Nanobody variants against a Terrisporobacter helix-turn-helix protein

The starting design is a 124-residue nanobody that uses all three CDRs to engage a helix-turn-helix domain-containing protein from Terrisporobacter. All structures and binding changes here are computed by a model, not measured.

Target sequence: MKNNLKALRSKFDFTQQDIADYIGISKTTYQYKEAGEKQFKVNEAKKISELFNMTIDDIFFGEQVIFK

Starting nanobody: QVKLEESGGGLVQAGGSLRLSCAASERSSSILRMAWFRQAPGAEREFVAVILWPGGSTYYADSVKGRFTISRDNAKVTVYLQMNNLKREDTAVYFCAVQTPAGTRSDPEDYPYWGQGTQVTVSS

Folding the sequences together gives this model.
């Protein structure tokens, strides 16, 4: 997986529309970004971090990125 | 801390309607979901309906879908439950709950803040 958003969204019972509304973008744009076809802006990533109460690293780079 | 106060419960005949209210005592930008749960005598607390505070999307238990409507007043930090076509099975204590931070939408364990409950009794 390119990021953990699909798993987190499913775990916490959000629709794609719910997260799109939360960060202030269209559902279609959110779908592209969740799929890794477009990048999230910094302010969008920060809002997602606040929504899940998790770090950007854990959400976007968890098991896929070596930290150090 | 979020303090919650429910109102609007009472006795109503089957087929009737009631409107419940739940006011949060504190304005909080961290409220994620406000939900209604209910508990019948001898049963576990069960999910009824929820509104996601950002964006206002709603979700309902299958047993109440089409009969109950959850709504909100953002300025008053108040959630409402319009209950129509009430059935004897709807008899329960109805609890308002607040979720912050994120958890599952229907698990009572993911809601840290609860009101004291308001009794709804549906007679035949």
């Amino acid at each position: 997986m390119k990021n953990n958003l699909k798993a987190l969204r499913s775990k916490f019972d959000f629709t794609q529309q719910d997260i799109a509304d939360y960060i202030g973008i269209s559902k279609t744009t959110y779908q592209y970004k969740e799929a890794g076809e477009k990048q999230f802006k910094v302010n969008e990533a920060k809002k997602i971090s606040e929504l899940f109460n998790m770090t950007i690293d854990d959400i976007f780079f968890g098991e896929q990125v070596i930290f150090k | 801390q979020v303090k919650l106060e429910e109102s609007g419960g009472g006795l109503v005949q089957a087929g009737g309607s009631l409107r419940l209210s739940c006011a949060a005592s504190e304005r909080s930008s961290s409220i994620l979901r406000m939900a209604w749960f209910r508990q019948a005598p001898g049963a576990e607390r069960e999910f009824v309906a929820v509104i996601l505070w950002p964006g206002g999307s709603t979700y309902y238990a299958d047993s109440v879908k089409g009969r109950f409507t959850i709504s909100r007043d953002n300025a008053k930090v108040t959630v409402y439950l319009q209950m129509n076509n009430l059935k004897r099975e709807d008899t329960a204590v109805y609890f308002c709950a607040v979720q912050t931070p994120a958890g599952t939408r229907s698990d009572p364990e993911d809601y840290p803040y609860w009101g004291q409950g308001t009794q709804v009794t549906v007679s035949s």

Numbering runs sequentially along each chain, not by an antibody scheme. The nanobody sits over the target's D13–F14 loop and the helices on either side. In CDR1, L32 rests on target F14, and R33 hydrogen-bonds to the backbone of F12 and D13. In CDR2, L52 lies against target F14 and D18, P54 meets Y22, and S57 hydrogen-bonds to D18. In CDR3, A102 contacts target F12, while R105 lies along D13 and hydrogen-bonds to it.

Variant 1. Change: R33W. Predicted effect on the binder's hold on the target: looser. The CDR1 arginine donates hydrogen bonds to the backbone of target F12 and D13, and with tryptophan the model finds no convincing placement for the nanobody. A rigid indole probably cannot match arginine's reach and multiple donors. The starting design remains the running best.

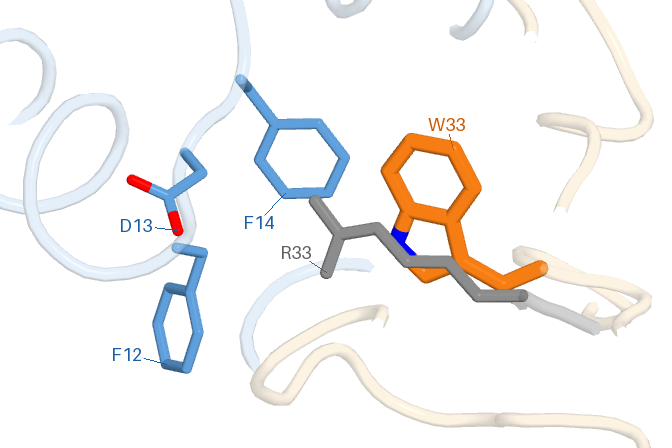
R33W beside target F12, D13 and F14, with the old side chain in gray, the new one in orange and target residues in blue. Each close-up shows one of several predicted models, with close polar atoms joined by dashes; some don't hold up in repeat predictions, and the text doesn't count them.

Variant 2. L52I is predicted to leave the binder about as potent as the running best. This CDR2 residue keeps target F14 but loses D18. Elsewhere, binder L32 reaches Y22, Y59 hydrogen-bonds to D18, and A102 forms a backbone hydrogen bond with L51. These shifts may offset one another, and the swap is not kept.

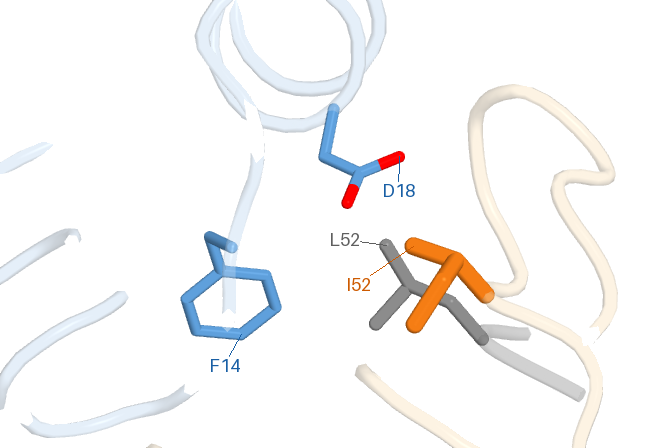
L52I with target F14 and D18.

Variant 3. Expected effect on affinity, R33K+P101F: detrimental. Lysine keeps the charge at 33 but lacks the flat guanidinium that bonds to the target backbone. Phenylalanine replaces a CDR3 proline that only grazes target N53. No reliable pose emerges, so neither swap can be singled out, and both are dropped.

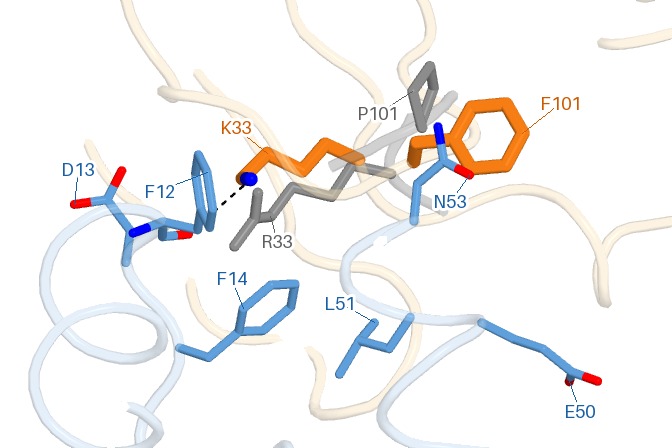
R33K+P101F with target F12, D13, F14, E50, L51 and N53.

Variant 4. As modelled, T104P is a non-event for binding. The CDR3 threonine brushes target K11, F12 and D13, whereas proline settles against F12. A nonpolar ring suits that aromatic neighbor, but the contact apparently adds little. Threonine stays.

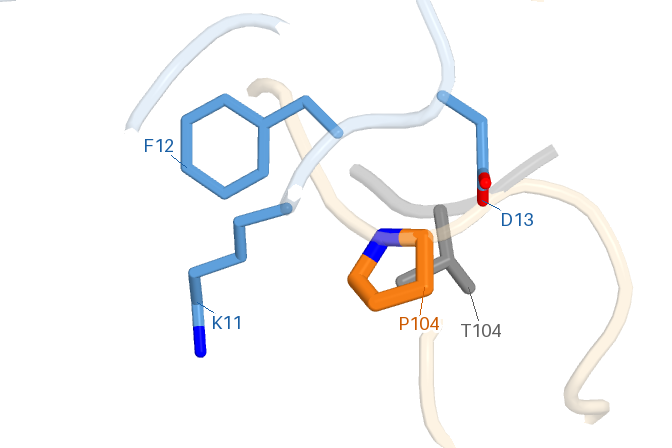
T104P with target K11, F12 and D13.

Variant 5. Change: P101R. Predicted effect on the hold: tighter. Where proline hardly reaches target N53, arginine lies against it and hydrogen-bonds to the backbone of E50. Binder A102 also gains a backbone hydrogen bond with L51 and contact with F52, and L32 meets Y22. Arginine seems well suited to the end of this target helix, where backbone carbonyls tend to be free. This becomes the running best.

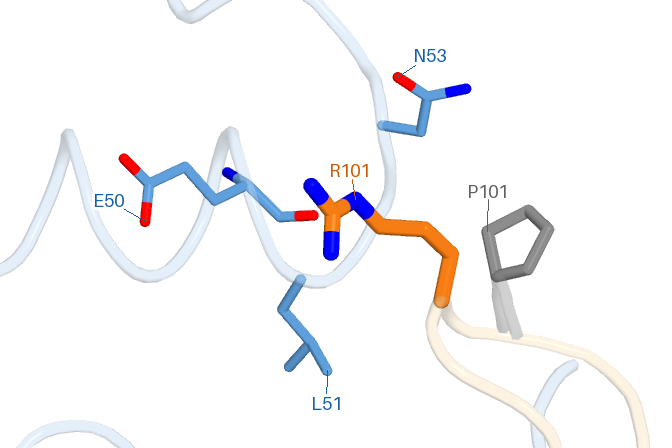
P101R with target E50, L51 and N53.

Variant 6. S57G+G103E+R105Y is expected to make the binder far less potent than the running best. The swaps remove the CDR2 hydroxyl that bonds to target D18, put an acid beside F12, and replace the CDR3 arginine that holds D13. The model cannot dock the result with confidence. Any of the three could be responsible, and none is kept.

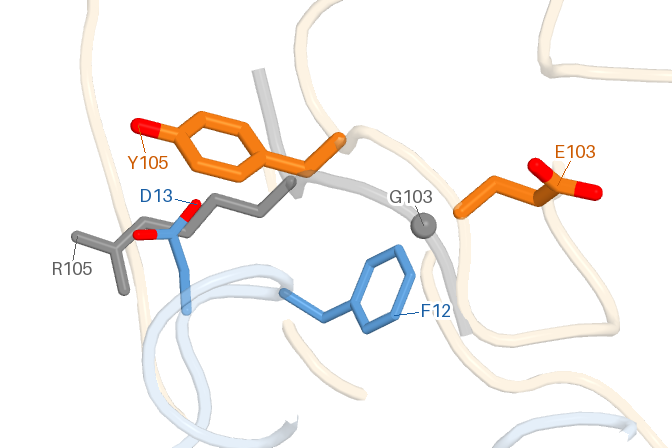
G103E+R105Y with target F12 and D13.

Variant 7. Computed effect on affinity, T104L: beneficial. Like threonine, leucine makes only glancing contact with target K11 and F12, and it no longer brushes D13, so its own contacts do not explain the gain. Next door, binder R105 trades a hydrogen bond from its backbone for a salt bridge with D13, which may be the cause. The running best now carries P101R+T104L.

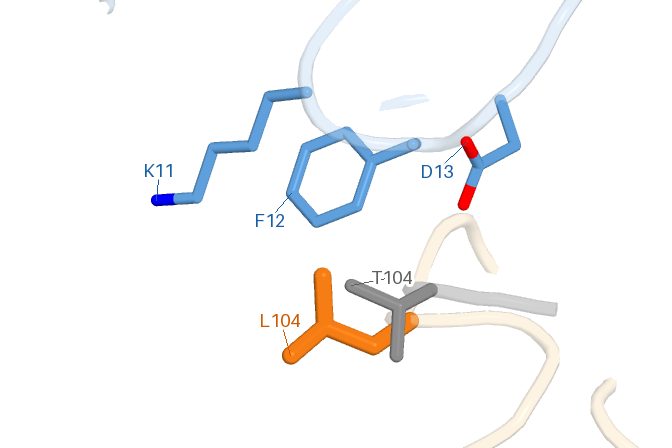
T104L with target K11, F12 and D13.

Variant 8. By the model's account, L32S+R101L+G103F is a large loss for binding. Serine gives up the leucine's nonpolar contact with target Y22 and L51. Leucine at 101 cannot make the side-chain hydrogen bond to E50's backbone, and phenylalanine adds bulk near F12. With no trustworthy pose, the blame cannot be divided. All three are dropped.

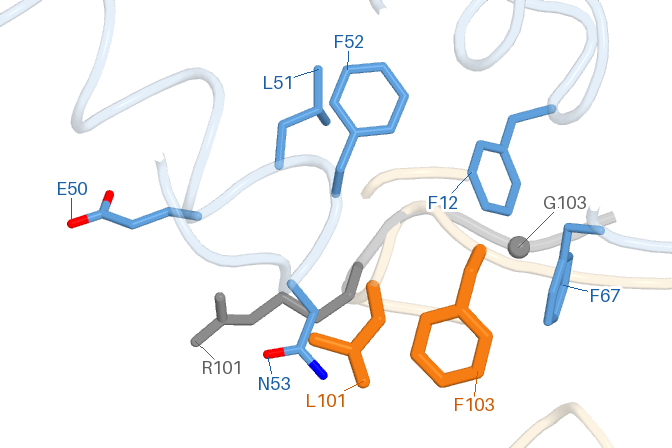
R101L+G103F with target F12, E50, L51, F52 and N53.

Variant 9. Change: L52I, now alongside R101 and L104. Predicted effect on the hold: much looser. Isoleucine touches target F14 and D18 just as leucine does, and binder P54 gains D21, so the contacts leave the drop unexplained. The same swap was neutral in variant 2, which suggests its effect depends on the surrounding sequence. Leucine stays.

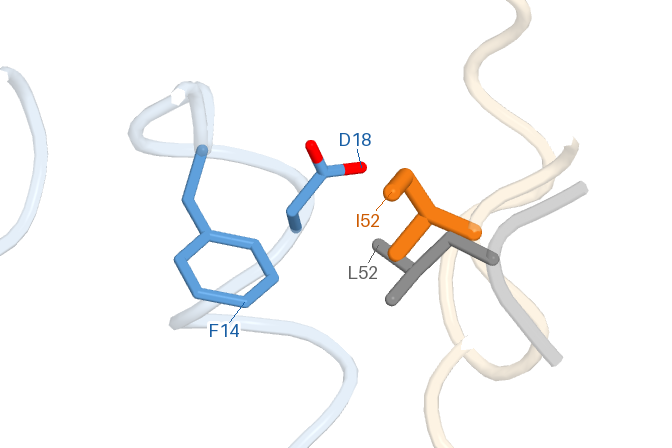
L52I with target F14 and D18.

Variant 10. L32I+R33H is predicted to render the binder less potent than the running best. Isoleucine keeps target Y22 and L51 and adds F14. Histidine stays against F14 but loses arginine's hydrogen bonds to the F12 and D13 backbone. Small gains by binder R101 on N53 and R105 on D13 do not compensate. The lost bonds are the likelier cause, in line with variant 1, and the pair is dropped.

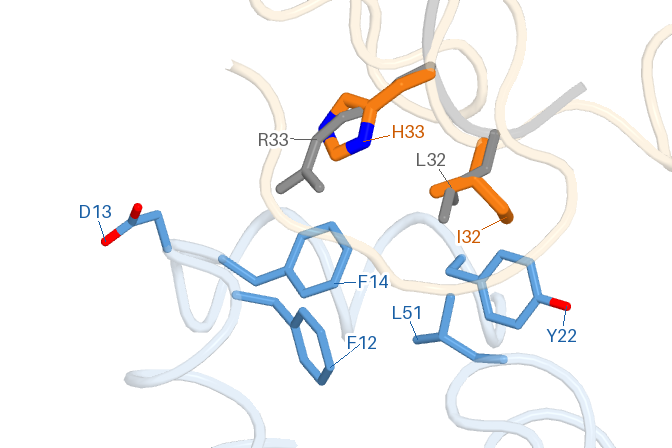
L32I+R33H with target F12, D13, F14, Y22 and L51.

Variant 11. Expected effect on affinity, P54A+S57R: beneficial. In CDR2, alanine contacts target D21 where proline met Y22. Arginine replaces serine's hydrogen bond to D18 with a salt bridge, lies along that residue, and reaches the backbone of D13. Binder R101 also gains a hydrogen bond to N53. A long cation plausibly suits this acidic patch, though the two swaps share the credit. Both join the running best.

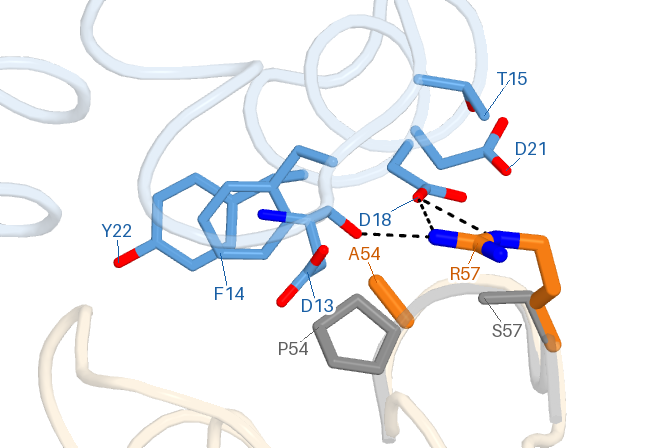
P54A+S57R with target D13, F14, T15, D18, D21 and Y22.

Variant 12. In the prediction, L52K+R101Y is a major loss for binding. Lysine keeps target F14, forms a salt bridge with D18 and bonds to D13's backbone. Meanwhile binder R57 loses its own bond to D13 and its packing on D18, as though the two cations compete, and A54 leaves D21. Tyrosine keeps contact with target N53 but loses the hydrogen bonds to it and to E50. Either swap could do the damage, and neither is kept.

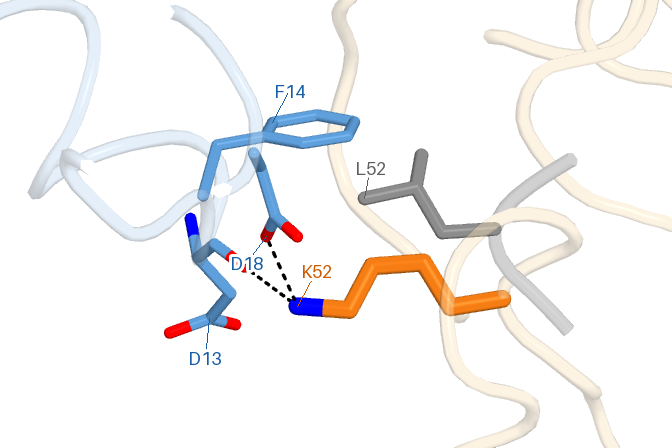
L52K with target D13, F14 and D18.

Variant 13. Change: L32F+R57Q. Predicted effect on the hold: far looser. Phenylalanine may be too large for the space leucine fills among target F14, Y22 and L51, and neutral glutamine cannot form a salt bridge with D18. The model gives no dependable pose to test either explanation. The running best is unchanged.

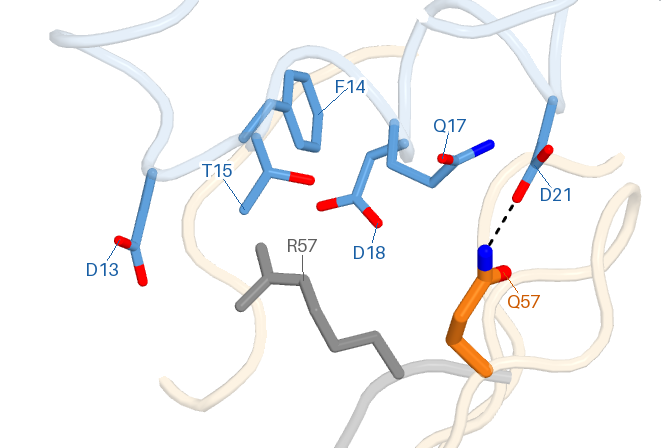
R57Q with target D13, F14, T15, Q17, D18 and D21.

Variant 14. R57E is expected to leave the binder much less potent than the running best. The salt bridge to target D18 and the hydrogen bond to D13's backbone disappear, and a carboxylate now sits close to D18's own. Lost attraction and added repulsion probably both contribute. Arginine stays.

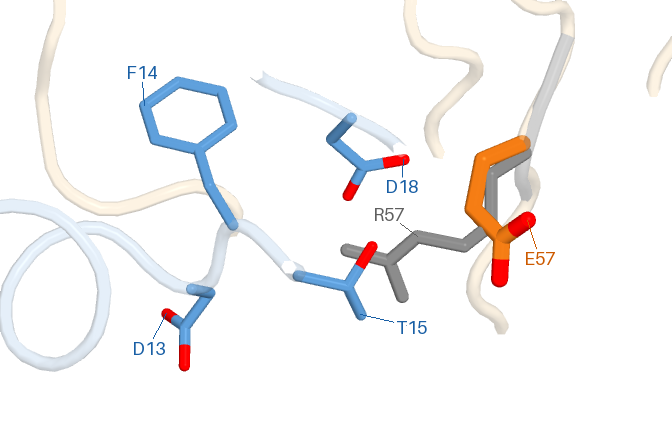
R57E with target D13, F14, T15 and D18.

Variant 15. Effect on affinity, L104F: essentially none expected. Phenylalanine lies against target K11 and F12, which leucine only skims. As with proline in variant 4, closer contact from this position brings no predicted benefit, so leucine is retained.

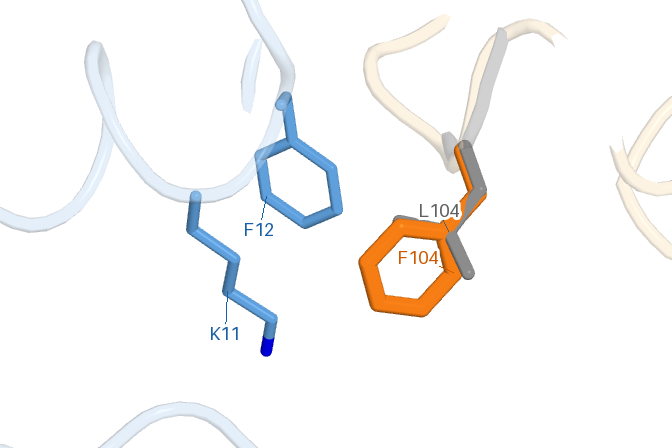
L104F with target K11 and F12.

Variant 16. As modelled, G103W is a heavy loss for binding. Despite its size, tryptophan makes only the same faint contact with target F12 as glycine, so the contacts offer no explanation. CDR3 may need glycine's backbone freedom here, which would also fit variants 6 and 8. Glycine stays.

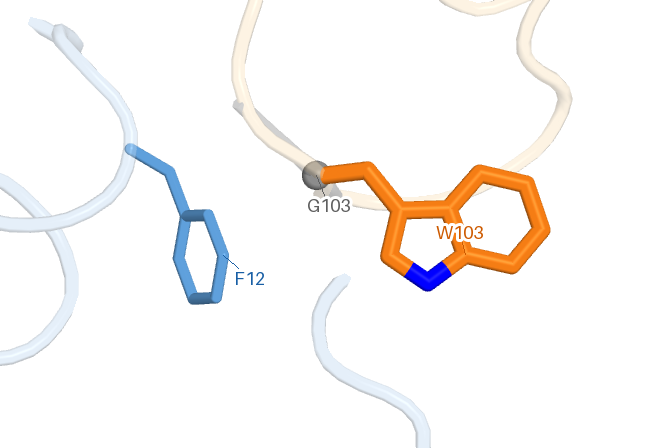
G103W with target F12.

Variant 17. Change: L32V+L52I+T100R. Predicted effect on the hold: tighter. The smaller valine keeps target F14 and L51 but releases Y22, which binder A54 picks up. Isoleucine retains F14 and D18. Position 100 in CDR3 has no lasting target contact as either threonine or arginine. The nonpolar residues may fit better together, but no swap can be credited alone, particularly given the earlier results for L52I. All three enter the running best.

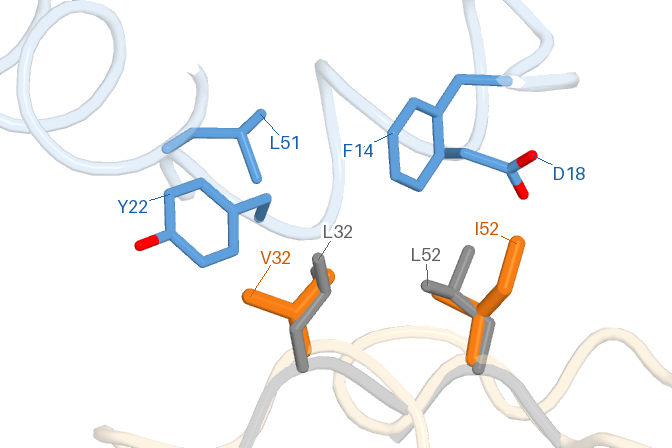
L32V+L52I with target F14, D18, Y22 and L51.

The best design overall is variant 17, which differs from the start by L32V+L52I+P54A+S57R+T100R+P101R+T104L. Its interface is modelled with confidence, and it is predicted to bind far better than the starting design.

Final nanobody: QVKLEESGGGLVQAGGSLRLSCAASERSSSIVRMAWFRQAPGAEREFVAVIIWAGGRTYYADSVKGRFTISRDNAKVTVYLQMNNLKREDTAVYFCAVQRRAGLRSDPEDYPYWGQGTQVTVSS

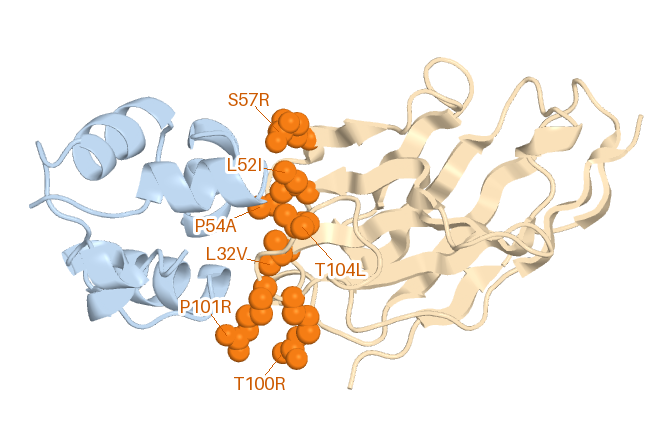
The final complex, with the target in pale blue, the binder in pale orange and side chains that differ from the start as orange spheres.

Against this target, the predictions favor a compact nonpolar center ringed by arginines. At the center, binder V32 covers target F14 and L51, I52 covers F14 and D18, and A54 meets D21 and Y22. Binder A102, never varied, nestles among F12, F14, L51 and F52 and bonds backbone to backbone with L51. Modest aliphatic side chains appear to suit these positions, although the choice between leucine and isoleucine at 52 depends on context.

Around that center, binder R33 bonds to the backbone of target F12, R57 pairs with D18 and bonds to D13's backbone, R101 bonds to N53 and E50's backbone, and R105 pairs with D13. The predictions favor keeping all four, along with glycine at 103. At 104, leucine is favored over threonine, and phenylalanine does about as well.

The clearest things to avoid, each predicted to weaken binding on its own, are tryptophan at binder positions 33 or 103 and glutamate at 57, facing target D18. Serine or phenylalanine at 32 and lysine at 52 are also suspect, though the evidence against them comes only from combined swaps.